Client: The target is a DUF3291 domain-containing protein from Actinomycetes.

Target sequence: MLRSSWTAGQAHGHSGPVLVSVTDFTLDRLRDLPGVYGEARRLAAHWPELDGAYGMWLWTIPTARRCGAVAVWRDTAALHGFIAWPPHVAVMRAYKGRGTLASATWQADGFDPRATWSRAQAALRTKPPEGRSRGNGVAGAGHGH

Starting binder: NYFFEKLKKAKSPREMDQIFIEMMKDYKRENGLNPDSPAGKLEMVDDDPDAESYFARYMKLLQ

Structure prediction before any mutation:
Amino acid sequence: MLRSSWTAGQAHGHSGPVLVSVTDFTLDRLRDLPGVYGEARRLAAHWPELDGAYGMWLWTIPTARRCGAVAVWRDTAALHGFIAWPPHVAVMRAYKGRGTLASATWQADGFDPRATWSRAQAALRTKPPEGRSRGNGVAGAGHGH
Amino acid sequence: NYFFEKLKKAKSPREMDQIFIEMMKDYKRENGLNPDSPAGKLEMVDDDPDAESYFARYMKLLQ
Repeated sequence: MLRSSWTAGQAHGHSGPVLVSVTDFTLDRLRDLPGVYGEARRLAAHWPELDGAYGMWLWTIPTARRCGAVAVWRDTAALHGFIAWPPHVAVMRAYKGRGTLASATWQADGFDPRATWSRAQAALRTKPPEGRSRGNGVAGAGHGH
Repeated sequence: NYFFEKLKKAKSPREMDQIFIEMMKDYKRENGLNPDSPAGKLEMVDDDPDAESYFARYMKLLQ
């Protein structure tokens, strides 16, 4: 399993409760994994200017054709703004029908990196049923509730 | 191509992860990015209990 370094966002250092999102995209073809991860990194380059984005890690399990993000948001509105963000929508459209997206969210009292990552890994081990994906198709903070 | 040939030779989940790290360096070069930049650098996470199970499934698919 591979994890990126932490990418701090526009809202980095906000005190109080945060929303954590975990996305898990399983690709149908291993050949698509480098491309989808590369698109996610291009989106991550905008994190310092993305309203309400606290920060994020990207991750991948190449042996499982899986990649995704663990992202931290100031609130639900920030996450919804990211979901609707045109560059993110463009990546979702580019990978539509090339894999299965699963996601999870939870609220935390504040950002604790170790606790956040540990809980995200537990969520990734509890893989959701495939039929519940919305087909968002990107490593990033796409959410199914 | 070169990616698939390296993957066929991988002997462990750790080697698969290393191959992916090298591929992402090549992807960065092809897209005009610094391949050695610390920003967004991928690192292995040693506490993945499922890695060997995924590797065994992957090796079966290559047959």

Consultant: All structures and effects on binding discussed here are computed, not measured.

Client: The first variant is L42F. In the binder's strand, L42 rests against the target's L2, R3 and Y37. How does phenylalanine fare?

Consultant: It is predicted to weaken binding, so leucine stays. The ring may be too bulky, but this variant's placement on the target is too uncertain to tell.

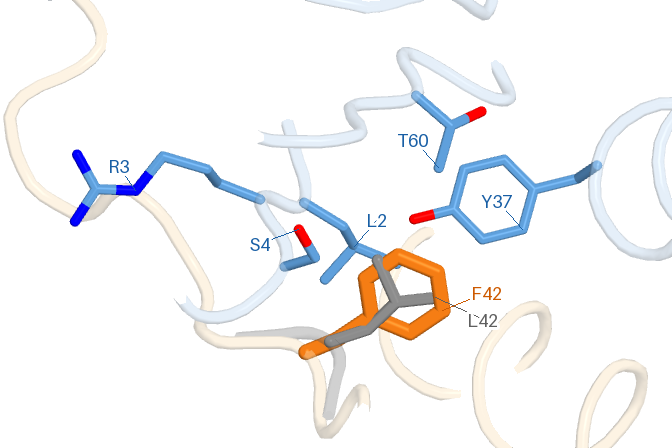
L42F, with the old side chain gray, the new one orange, and target residues L2, R3, S4, Y37 and T60 blue. Only one of the repeated predictions is pictured each time, with dashes for its possible hydrogen bonds; the text goes by what most predictions agree on, which may be fewer bonds.

Client: What about D48F, at a loop residue that only grazes the target's M1 and I61?

Consultant: The modelled interaction is about the same, and D48 is kept. The ring lies against target R125, while binder Y54 loses its hydrogen bond to target R66, so gains and losses may cancel.

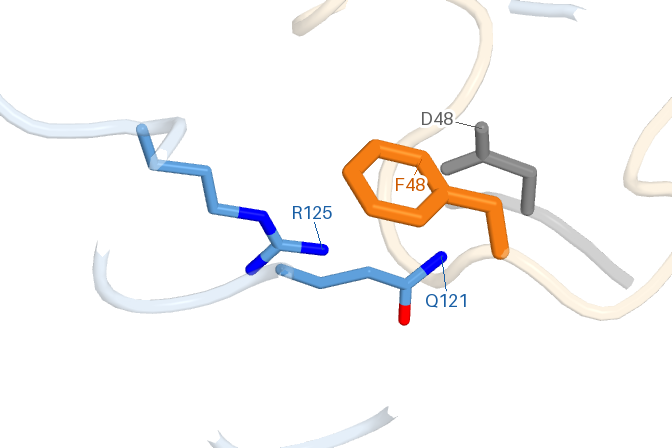
D48F near target Q121 and R125, with the old binder overlaid on the new pose.

Client: And D48I, replacing the same aspartate?

Consultant: Again, predicted binding hardly changes, so aspartate remains. Isoleucine meets the target's I61, Q121 and L124, but these added contacts bring no evident benefit.

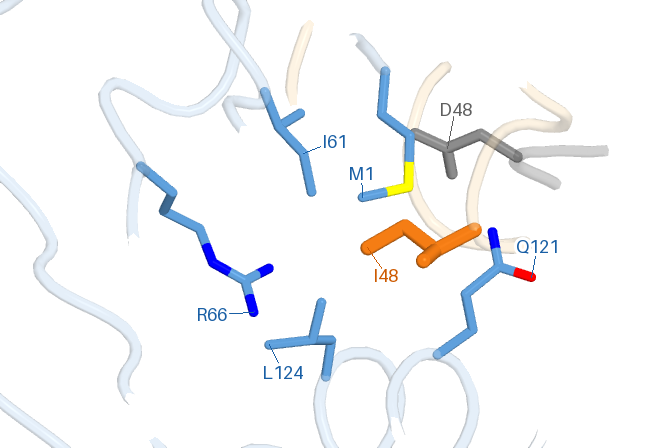
D48I with target M1, I61, R66, Q121 and L124.

Client: M16F changes a residue in the binder's second helix that touches target P62 and T63. What happens?

Consultant: The modelled interaction gets much stronger, making this the best design so far. Phenylalanine has the same partners, and its rigid ring may fit them better than flexible methionine. Contacts shift elsewhere too, with binder L33 and N34 reaching target R41, so the cause may not be purely local.

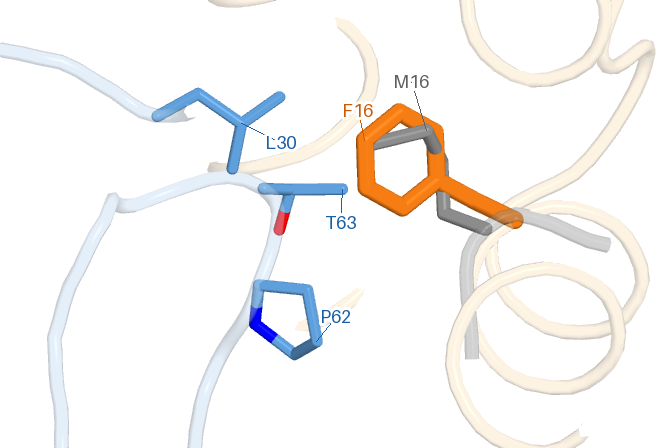
M16F with target L30, P62 and T63.

Client: With F16 in place, what does F55Y do? F55, in the binder's third helix, leans on target T63.

Consultant: It is computed to be neutral and is not adopted. Tyrosine keeps that contact, and its hydroxyl appears to add little.

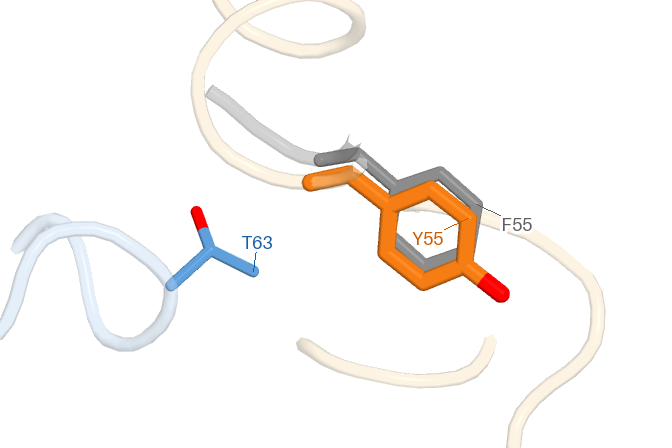
F55Y beside target T63.

Client: Along that helix, Y58 touches target L30. How about Y58I?

Consultant: This variant is expected to be a far stronger binder, and I58 is carried forward with F16. Isoleucine touches the target's L30, T63 and R65, and binder L62 now reaches target L30 too. The smaller, branched side chain probably lets the helix settle more snugly.

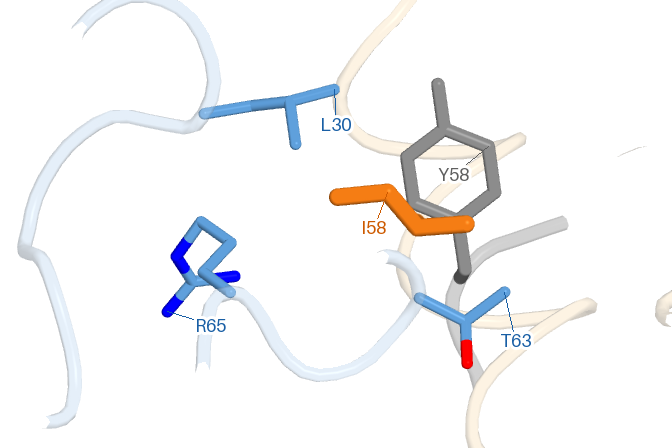
Y58I with target L30, T63 and R65.

Client: What if F55Q replaces the ring against target T63 with an amide?

Consultant: That is predicted to destabilize the complex, so F55 stays. Glutamine finds no lasting partner, and binder Y54 loses contact with target I61 and A64. The ring may help seat its neighbor.

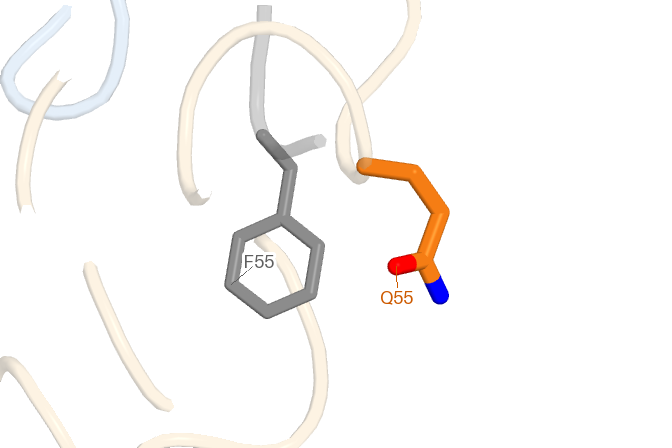
F55Q, with the old binder overlaid on the new pose.

Client: In the binder's second helix, the backbone of N31 hydrogen-bonds to target R42. Does N31H matter?

Consultant: Predicted binding is essentially unchanged, and N31 is retained. Histidine makes the same bond, plausibly because a backbone contact asks little of the side chain.

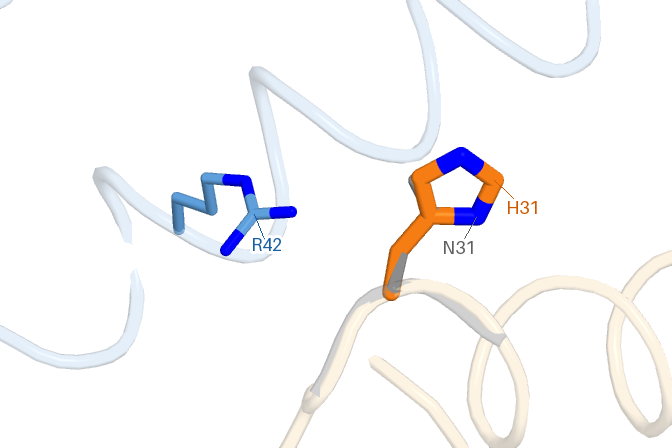
N31H beside target R42.

Client: I58R puts arginine where isoleucine meets the target's L30, T63 and R65. What follows?

Consultant: The modelled interaction gets weaker, so isoleucine is kept. Arginine holds only target T63, and binder Y54 loses its packing against target I61, T63 and A64. A long, positive side chain probably sits poorly between the target's nonpolar L30 and positive R65.

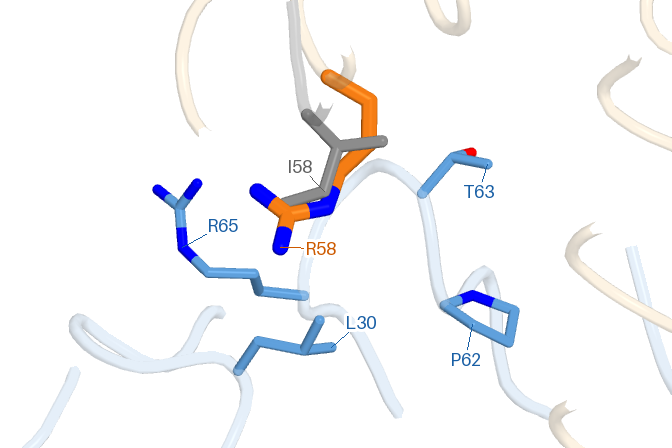
I58R with target L30, P62, T63 and R65.

Client: And M44I, at a strand residue resting on target L2?

Consultant: There is little computed difference, and methionine stays. Isoleucine touches the same leucine, suggesting that either nonpolar side chain serves.

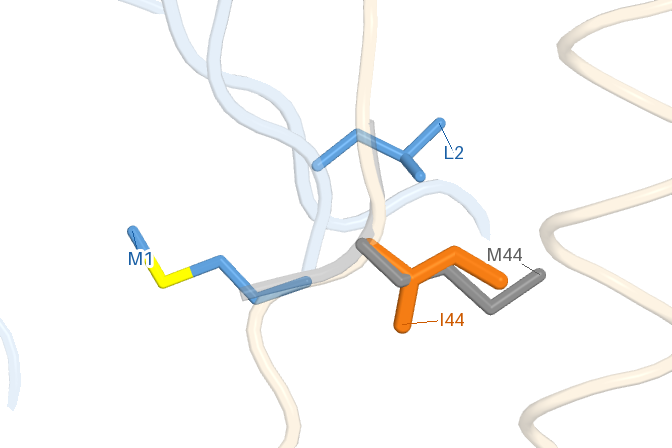
M44I with target M1 and L2.

Client: Y27, in the binder's second helix, lies against target P34 and G35. What does Y27E do?

Consultant: It is computed to be favorable, and E27 joins F16 and I58 in the best design so far. Glutamate forms salt bridges with the target's R41 and R42. Pairing with those positive charges likely outweighs the contacts that binder N31 and L33 lose there.

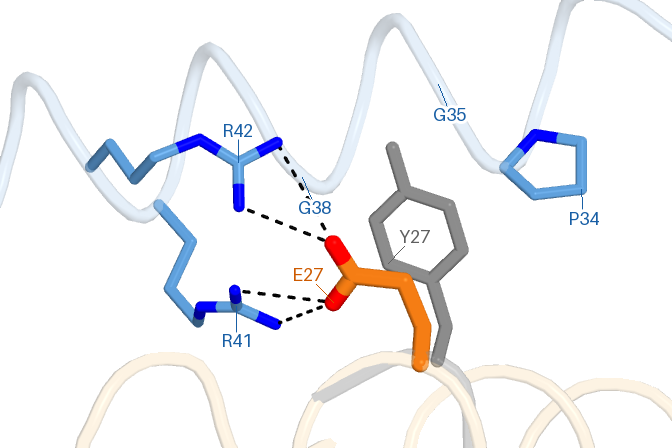
Y27E with target P34, G35, G38, R41 and R42.

Client: Returning to the ring on target T63, how does F55T compare?

Consultant: A weaker binder is expected, so phenylalanine remains. Like glutamine, threonine makes no persistent target contact, and binder Y54 loses packing, along with its bond to target R66. Since tyrosine is tolerated, position 55 seems to prefer an aromatic ring.

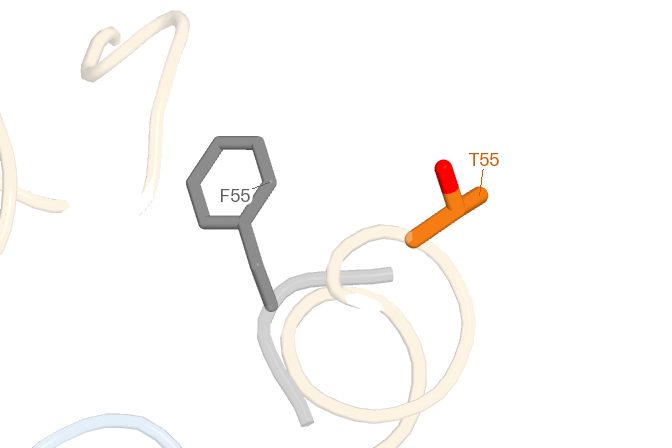
F55T, with the old binder overlaid on the new pose.

Client: G40P alters a loop glycine whose backbone hydrogen-bonds to target Y37. What is the result?

Consultant: It is predicted to weaken binding sharply, and glycine stays. Proline loses that bond and only brushes the target's S4, S5 and T7, while binder E27 loses its salt bridges. With its constrained backbone and no amide hydrogen, proline probably reshapes the loop.

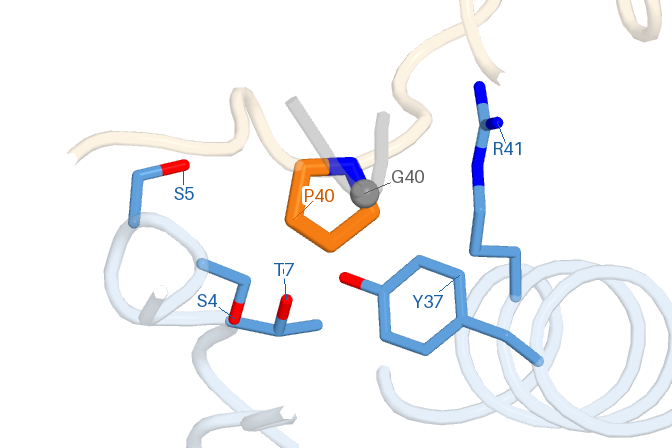
G40P with target S4, S5, T7, Y37 and R41.

Client: Binder Y54 touches the target's I61, T63 and A64 and hydrogen-bonds to its R66. What about Y54L?

Consultant: The modelled interaction holds about level, and Y54 is kept. Leucine retains only target A64, so tyrosine's other contacts may matter less than they appear to. Their loss alone may therefore not explain the results at binder positions 55 and 58.

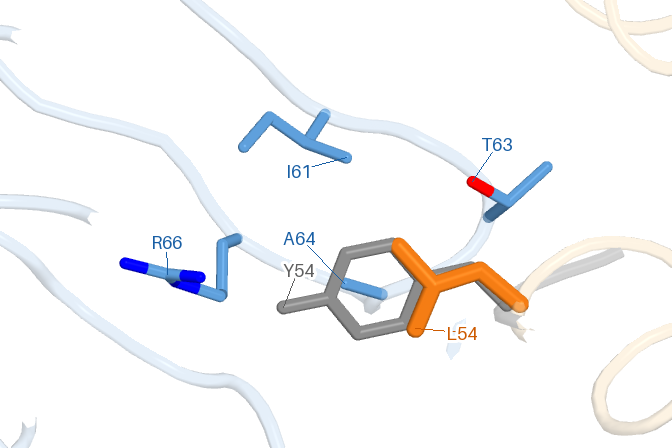
Y54L with target I61, T63, A64 and R66.

Client: How does D46L fare? That loop aspartate makes only glancing contact with target Q121.

Consultant: It is computed to be strongly unfavorable, so D46 remains. Leucine lies against target L2 and R3, while binder G40 loses its bond to target Y37 and binder L42 leaves target T60. The new nonpolar contact may pull the neighboring strand out of position.

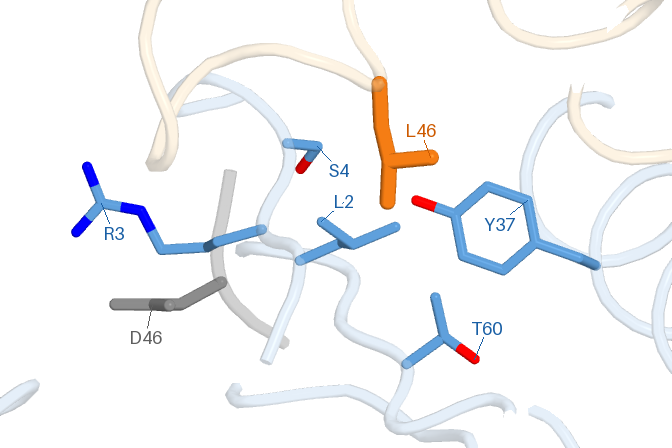
D46L with target L2, R3, S4, Y37 and T60, the old binder overlaid on the new pose.

Client: What does Y54H do in place of the tyrosine contacting target I61, T63, A64 and R66?

Consultant: It is expected to bind about as well, and is not carried forward. Histidine keeps target T63 and A64. As with leucine, the bond to target R66 seems dispensable.

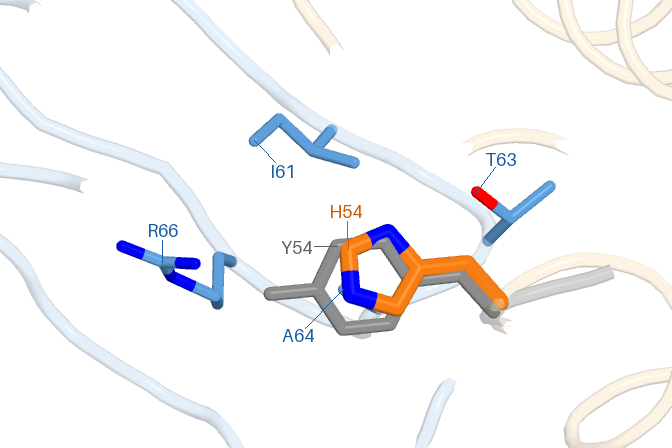
Y54H with target I61, T63, A64 and R66.

Client: In the binder's strand, E43 pairs backbone to backbone with target R3. And E43N?

Consultant: The substitution is predicted to destabilize the complex, so glutamate stays. The backbone bond survives, but binder E27 loses its salt bridges and binder F20 leaves target L2. Removing a negative charge near target R3 may contribute, though the local contacts don't explain the result.

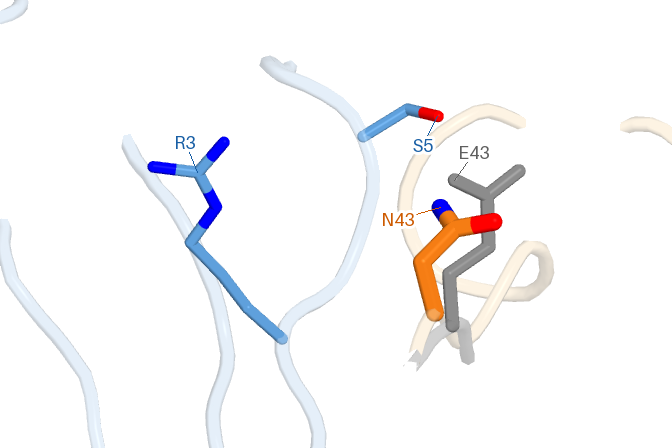
E43N with target R3 and S5.

Client: M23F changes a methionine in the second helix that sits on target P34. What is predicted?

Consultant: The modelled interaction gets weaker, and M23 is retained. The ring still touches that proline, but binder F4 and F20 no longer do, suggesting that the extra bulk crowds them out.

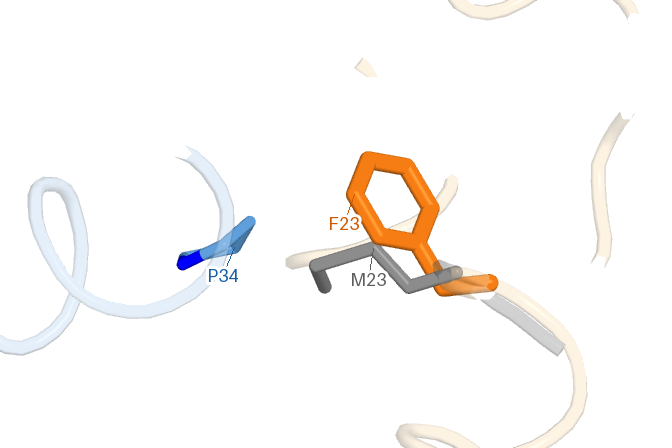
M23F beside target P34.

Client: Which design is best overall?

Consultant: The one carrying M16F+Y58I+Y27E. It is expected to be a much stronger binder than the start, and its interface is predicted with confidence.

Final binder: NYFFEKLKKAKSPREFDQIFIEMMKDEKRENGLNPDSPAGKLEMVDDDPDAESYFARIMKLLQ

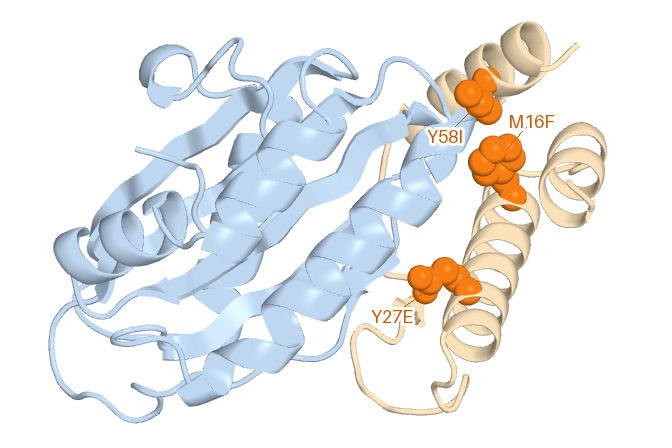
The final complex, with the target pale blue, the binder pale orange and the side chains of M16F+Y58I+Y27E as orange spheres.

Client: So what does this target want from a binder?

Consultant: The predictions favor well-fitted nonpolar side chains around the target's L30, P62 and T63: phenylalanine at binder position 16, an aromatic ring at 55 and isoleucine at 58. They also favor glutamate at 27, facing target R41 and R42. Binder F4, F20, M23 and M24 cover target P34, while E43 and V45 pair with the backbone of target R3 and M1, and binder L42 fits against target L2 and Y37.

Binder positions 31, 44, 48 and 54 tolerate the substitutions tried, without a computed gain. The predictions argue against phenylalanine at 23 and, less certainly, at 42, against glutamine or threonine at 55, arginine at 58 and asparagine at 43, and most strongly against proline at 40 or leucine at 46, in the loops flanking the strand.